# Reshaping a nanobody against a nitroreductase domain

The target is a nitroreductase domain-containing protein. The site examined here comprises its N-terminal helix and nearby helices and loops.

Target sequence: MTNMDSIDFLEFVSSRQSVRAYDTNRPVEKEKIERILETARLSPSACNAQPWHIIVVDDPVIKNRVADATSARALGMNHFTKQAPVHLVLVEEKVNLSSGIGGWVKQKDYAQMDLGVIAAHIVLAAHAEGLGSCILGWFNEPAMREILSIPDSKRVWLDITIGYSTQSLREKKRKQINEIVSYNGYKKG

Starting nanobody: QVQLVESGGGLVQAGGSLRLSCAASGATDNINLMTWFRQAPGKEREFVAAVIILSGFTTYLPSVKGRFTISRDNAKNTVYLQMSSLKPEDTAVYYCGGEEARKSYYQKPKEYWGQGTQVTVSS

Here is the predicted structure of the unmutated complex.
Amino acid sequence: MTNMDSIDFLEFVSSRQSVRAYDTNRPVEKEKIERILETARLSPSACNAQPWHIIVVDDPVIKNRVADATSARALGMNHFTKQAPVHLVLVEEKVNLSSGIGGWVKQKDYAQMDLGVIAAHIVLAAHAEGLGSCILGWFNEPAMREILSIPDSKRVWLDITIGYSTQSLREKKRKQINEIVSYNGYKKG
Amino acid sequence: QVQLVESGGGLVQAGGSLRLSCAASGATDNINLMTWFRQAPGKEREFVAAVIILSGFTTYLPSVKGRFTISRDNAKNTVYLQMSSLKPEDTAVYYCGGEEARKSYYQKPKEYWGQGTQVTVSS
Repeated sequence: MTNMDSIDFLEFVSSRQSVRAYDTNRPVEKEKIERILETARLSPSACNAQPWHIIVVDDPVIKNRVADATSARALGMNHFTKQAPVHLVLVEEKVNLSSGIGGWVKQKDYAQMDLGVIAAHIVLAAHAEGLGSCILGWFNEPAMREILSIPDSKRVWLDITIGYSTQSLREKKRKQINEIVSYNGYKKG
Repeated sequence: QVQLVESGGGLVQAGGSLRLSCAASGATDNINLMTWFRQAPGKEREFVAAVIILSGFTTYLPSVKGRFTISRDNAKNTVYLQMSSLKPEDTAVYYCGGEEARKSYYQKPKEYWGQGTQVTVSS
């Protein structure tokens, strides 16, 4: 059975899920965070710009304040984030690309795409360590900046909770492959 | 903790069909990969088909693709192998295997095996 290496990665990816319930009594080992951060560091970016800064939030008092910034109680959102012992907060770093014609021909904001790529590396690496995670894109950004001493000029795009999950595995609901893939042209099978 | 029991094997003429069943019992909540293997006399065990439970993804040995279909009953802990257009070279003991979702990258998942069911395809 284990000789089927070709599907092992797919099985692994299929069991990574957004976790919204964490074991509050189980800390996350520093060595696991270190390996997650190394995986994140190796993420690709447009022009190798690496337009990111990761703030590791593991102090219980600061973590609870960060979690409060992600909890929109008036909107009924994100109540679980205080359960996670670690938050990784992703700040966009504006970087100079090499001079030349690059800016003239570019029509996209690559920093936001790059932050999505590093977030994907982080959540897969957390899963590899036996940890659950959840990516949050909605929070009180000004409060986050104040809590974490982030300059007002910088954008905080994502908060990623990390901890040991108390949730059972759930079936993934995804569109069929033929709804999201075509060959040699748009809408071809 | 998890037991897998195959059924549905037997003798069939070439061109015929059989449906194999693999019933899982016990602590099955963490099983995420179900696989059919086969072993003919004097040959090594050969992968036939697999389904990833949480995603529904299926994959097949090239020589059986289009003839065999792996499926799962959502209401049961049962996985099926529908075999059609059977050939004498499909003759083998068919085994059901199951694996738990990995708890971490560093540990091999727990594996479970059924006892096998004989499929014989006569010329």

Residues are numbered sequentially along each chain, not by an antibody scheme. All structures and binding changes were computed, and none was measured in the lab. Each candidate was built on and compared with the template, the best design so far. All changes were in the binder.

## Along the N-terminal helix

The first candidate combined F57Y in CDR2 with E99R in CDR3. F57 had rested on target L10, while E99 lay near the like-charged target D8. Predicted affinity rose, and this became the template. Y57 kept the L10 contact, and R99 formed salt bridges with target D8 and E11. Turning repulsion into attraction probably helped, although neither change was tested alone.

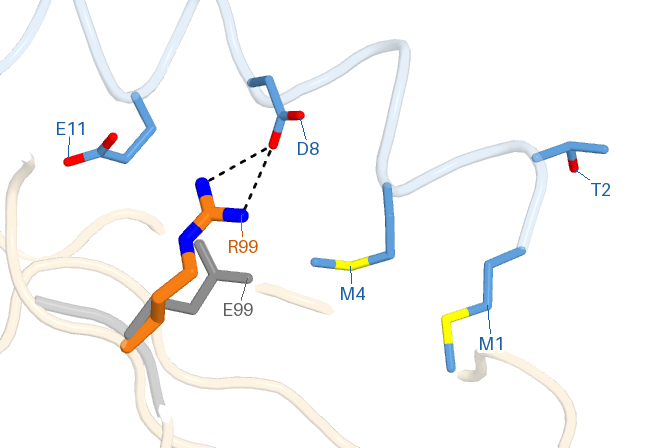
E99R near target D8 and E11, with the old side chain gray, the new one orange and target residues blue. Dashes in these pictures mark polar contacts in a single prediction; the text counts only contacts that most of the models share.

S55E and Y57R altered a serine that grazed target S14 and the ring lying on target L10. Predicted affinity fell sharply. E55 only brushed target S14 and K172, and R57 hardly reached L10 or I177. Losing aromatic cover over the leucine may have contributed.

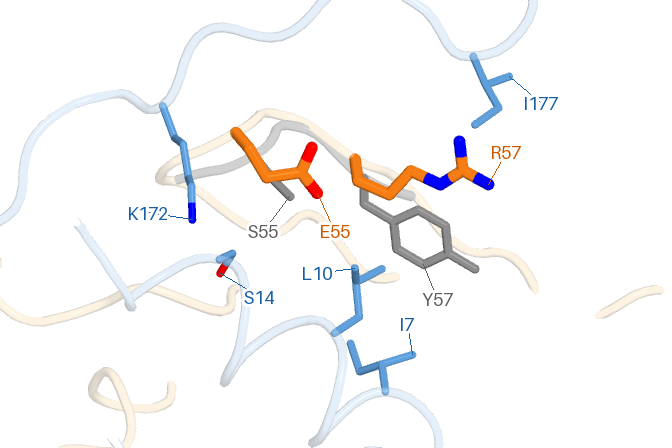
S55E and Y57R beside target L10, S14 and K172.

L33E, in CDR1, replaced a leucine that sat against target I7. Predicted affinity fell. E33 met target M4 but lay close to target D8, and binder R99 lost its bridge to target E11. An extra acid seemed poorly suited to this acidic surface.

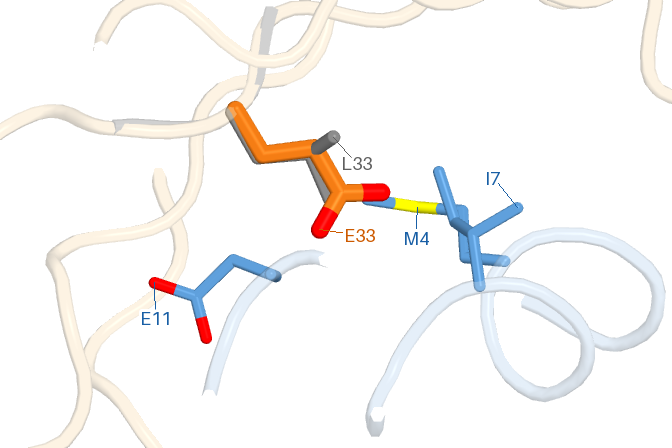
L33E near target M4, I7 and E11.

L54R came with Y106I. L54 had nestled among target S14, S15, L169 and R170, with a backbone hydrogen bond to K172, while Y106 touched target A128. Predicted affinity dropped steeply. No reliable binding pose emerged, so the contacts could not explain the loss.

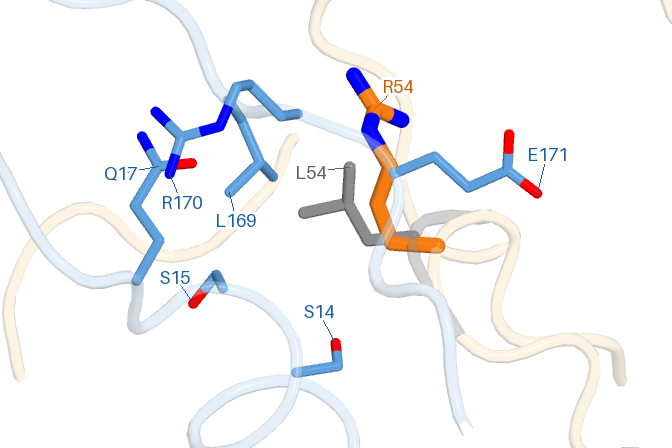
L54R among target S14, S15, L169 and R170.

## CDR2 and the reach of CDR3

S55A and A101R changed two lightly engaged residues: S55 skimmed target S14, and A101 skimmed target E11, S15 and L169. Predicted affinity rose, and both changes entered the template. A55 remained marginal, but R101 lay against L169, and binder N32 picked up a hydrogen bond to the backbone of target E11. Arginine's long hydrocarbon stem may have filled space that alanine left empty.

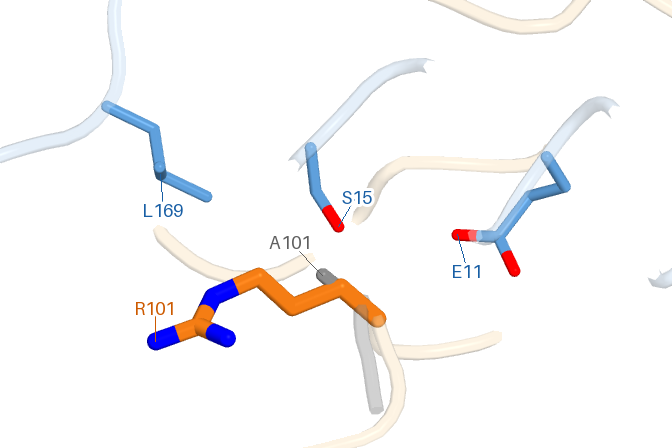
A101R beside target E11, S15 and L169.

Y105F removed the hydroxyl from a tyrosine that contacted target F12 and A128 and shared a backbone hydrogen bond with A128. Predicted affinity held about steady, and the template kept tyrosine. F105 preserved those interactions, and binder F37 gained contact with target M1. The hydroxyl apparently added little.

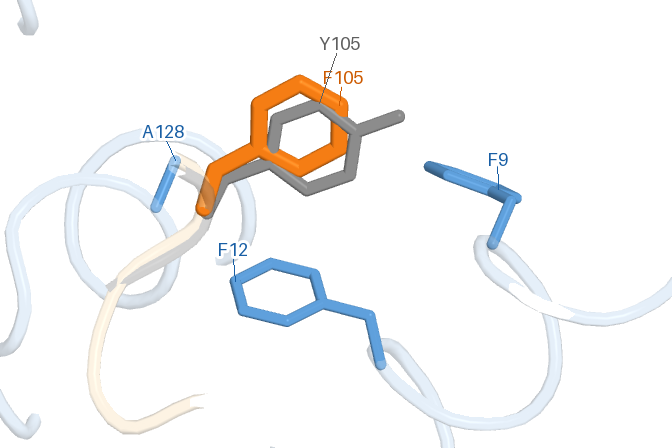
Y105F next to target F12 and A128.

The next candidate paired N32R with I52P. N32 had hydrogen-bonded to target S14 and to E11, including its backbone, and I52 had covered target L10 and E11. A large fall in predicted affinity followed, with no dependable pose. Arginine might have overfilled a tight polar site, or proline might have distorted CDR2.

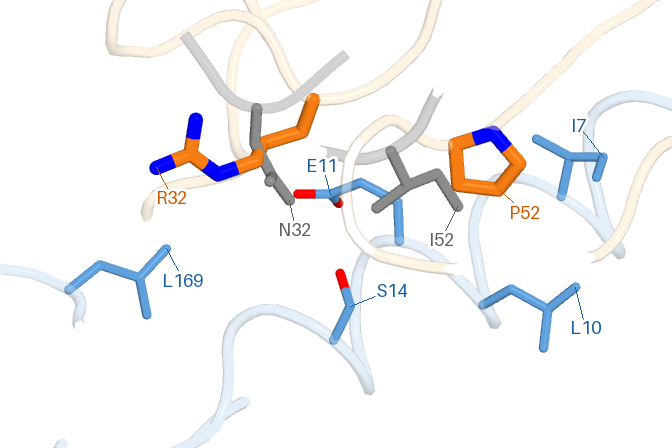
N32R and I52P near target L10, E11 and S14.

I52F and Y57N changed two residues that both leaned on target L10, with I52 also touching E11. Predicted affinity fell far below the template's. F52 contacted target I7, L10 and E11, but N57 scarcely met L10, and binder L54 lost target S14. The bulkier residue at 52 may have shifted the loop while the smaller one at 57 uncovered L10.

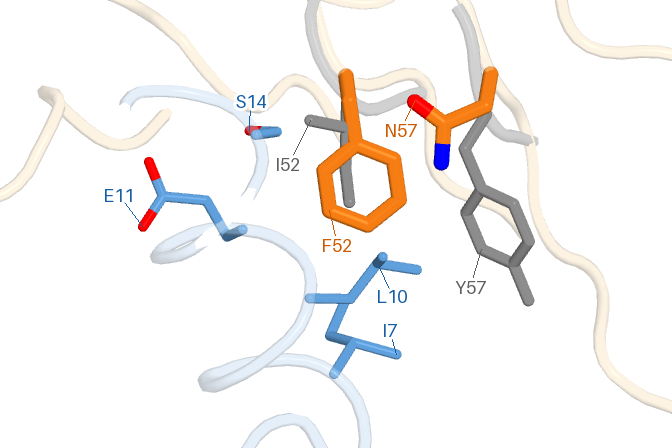
I52F and Y57N around target I7, L10 and E11.

Y105Q exchanged the ring touching target F12 and A128 for a flexible amide. Predicted affinity rose, making this the new template. Q105 gave up F12 but kept both the packing and the backbone bond with A128. Its binder neighbour Y106 gained a hydrogen bond to target R35 and contact with E129. Removing the ring plausibly let the loop settle differently.

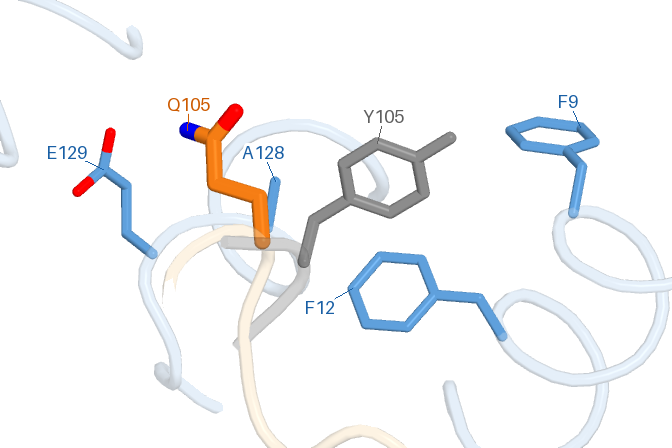
Y105Q near target F12, A128 and E129.

## CDR3 between target F12 and L169

R102A shortened an arginine that lay on target F12. Predicted affinity fell heavily. A102 only grazed target E11 and F12, although binder L33 picked up target I7. Since this change came alone, the long side chain appeared important, perhaps for covering the F12 ring.

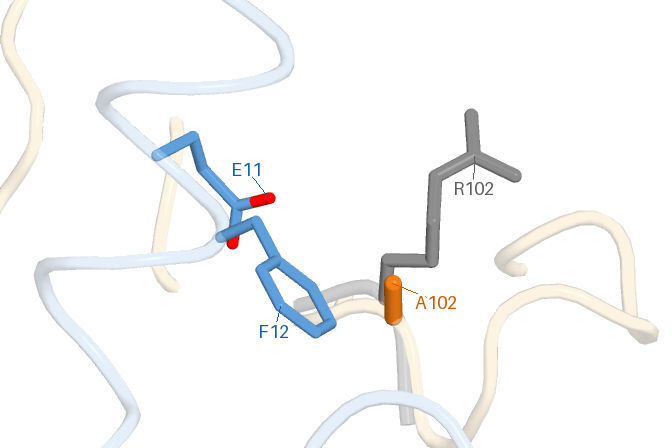
R102A beside target E11 and F12.

R101S replaced the arginine resting on target S15 and L169. The result was a steep decline in predicted affinity. S101 hydrogen-bonded to target E11 and S15 but no longer packed against L169, and contact with target I7 passed from binder I52 to L33 and F47. The new hydrogen bonds apparently could not replace arginine's reach or charge.

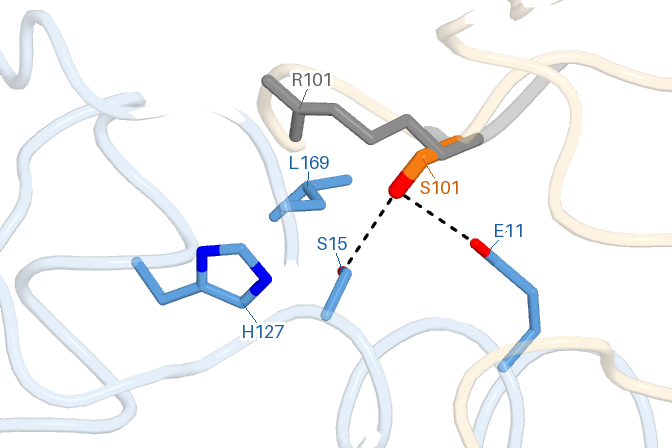
R101S near target E11, S15 and L169.

R101Y was joined by S104D. R101 had contacted target S15 and L169, while S104 lightly touched target F12 and H127 through G130. Predicted affinity fell. Y101 kept both contacts, D104 pressed against target E129, and binder Q105 gained a hydrogen bond to E129. Losing a positive charge, or placing two acids together, could have been responsible.

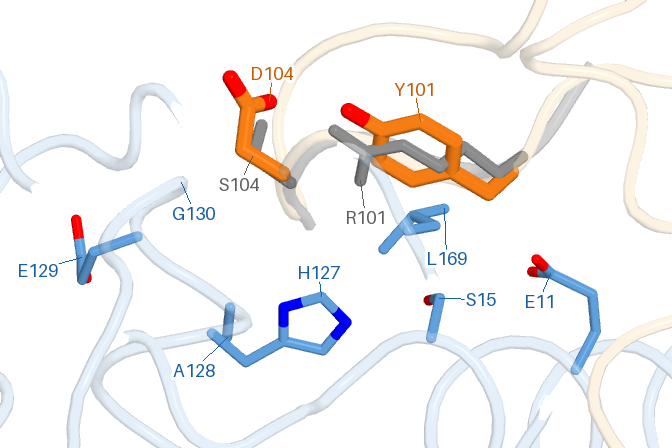
R101Y and S104D near target S15, E129 and L169.

K103R and Q105F changed a lysine that brushed target F12, H127 and G130, and the glutamine bound to target A128. Predicted affinity went down. R103 stayed peripheral, while F105 touched F12 and kept the backbone bond to A128. This fitted the earlier preference for glutamine over a ring, though K103R may have contributed.

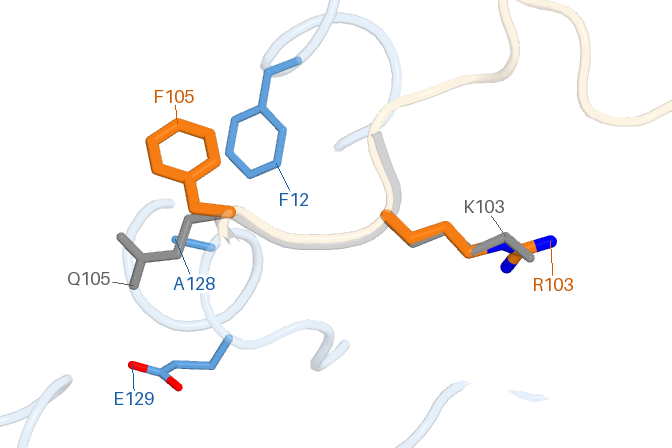
Q105F and K103R with target F12, A128 and E129.

R101Y with R102I replaced the two arginines lying on target S15 and L169 and on target F12. Predicted affinity fell greatly. Yet Y101 retained its contacts, and I102 touched target D8, E11 and F12, with a backbone hydrogen bond to E11. The contacts did not explain the loss, but removing two positive charges near target acids might.

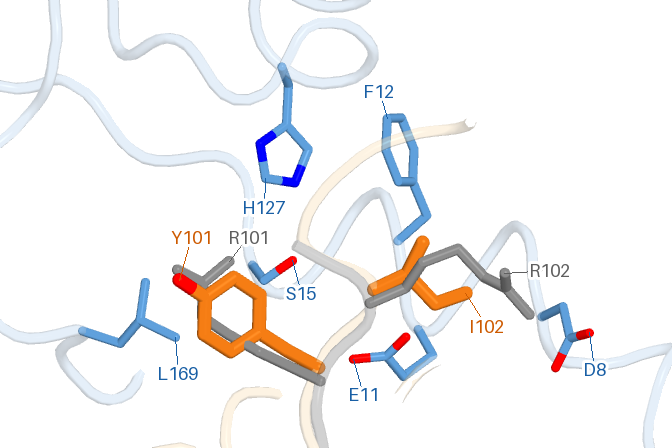
R102I and R101Y near target D8, E11, F12, S15 and L169.

## The helix face and the A128 edge

I52L and Y57G altered the isoleucine spanning target I7, L10 and E11, and the tyrosine on L10. Predicted affinity dropped a long way. L52 lost I7, which binder L33 and F47 now touched. G57 made no lasting contact, and binder L54 lost target S14. Exposing L10 was again a plausible cause.

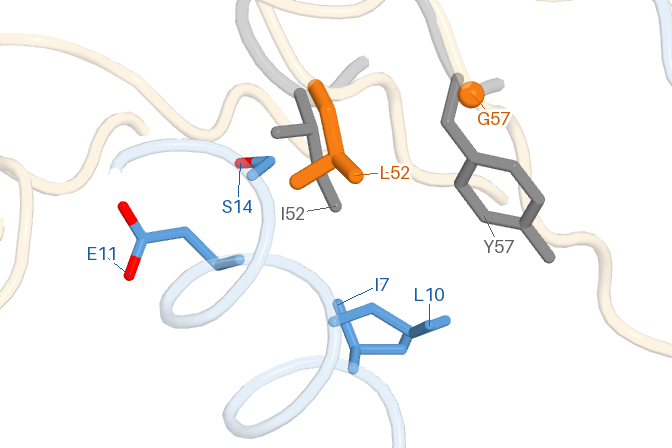
I52L and Y57G around target I7, L10 and E11.

N32Y and Q105E replaced the asparagine bonded to target E11 and S14 and the glutamine against target A128. Predicted affinity fell sharply, and no trustworthy pose was found. Crowding at 32 or a new acid near target E129 were both possible explanations.

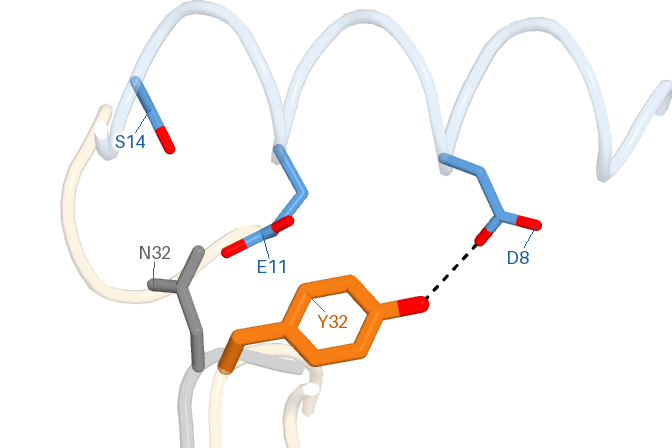
N32Y near target D8, E11 and S14.

## The whole interface

The best design carried S55A, F57Y, E99R, A101R and Y105Q. Its predicted affinity was far above the starting nanobody's, and its interface was modelled with confidence.

Final nanobody: QVQLVESGGGLVQAGGSLRLSCAASGATDNINLMTWFRQAPGKEREFVAAVIILAGYTTYLPSVKGRFTISRDNAKNTVYLQMSSLKPEDTAVYYCGGRERRKSQYQKPKEYWGQGTQVTVSS

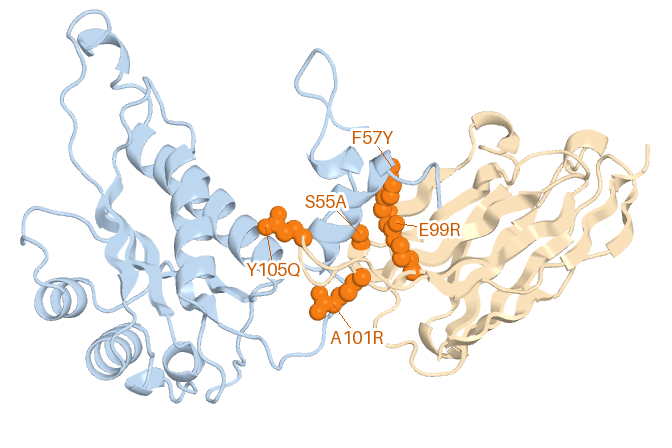
The final complex, with the target pale blue, the binder pale orange and the side chains that differ from the start as orange spheres.

The predictions favored arginines in CDR3: R99 paired with target D8, R101 reaching target S15 and L169, and R102 covering target F12. At 105 they favored glutamine over an aromatic ring, keeping the backbone bond to target A128 while binder Y106 engaged target R35 and E129.

Along the helix, they favored hydrophobic I52 and an aromatic residue at 57 over target L10, L54 against target S14, S15 and L169, and a compact N32 bonding to target E11 and S14. These four positions were only changed in pairs, so their individual roles remained less certain.

The predictions argued against shortening R101 or R102, uncovering target L10, and adding acids near target D8 or, more tentatively, E129.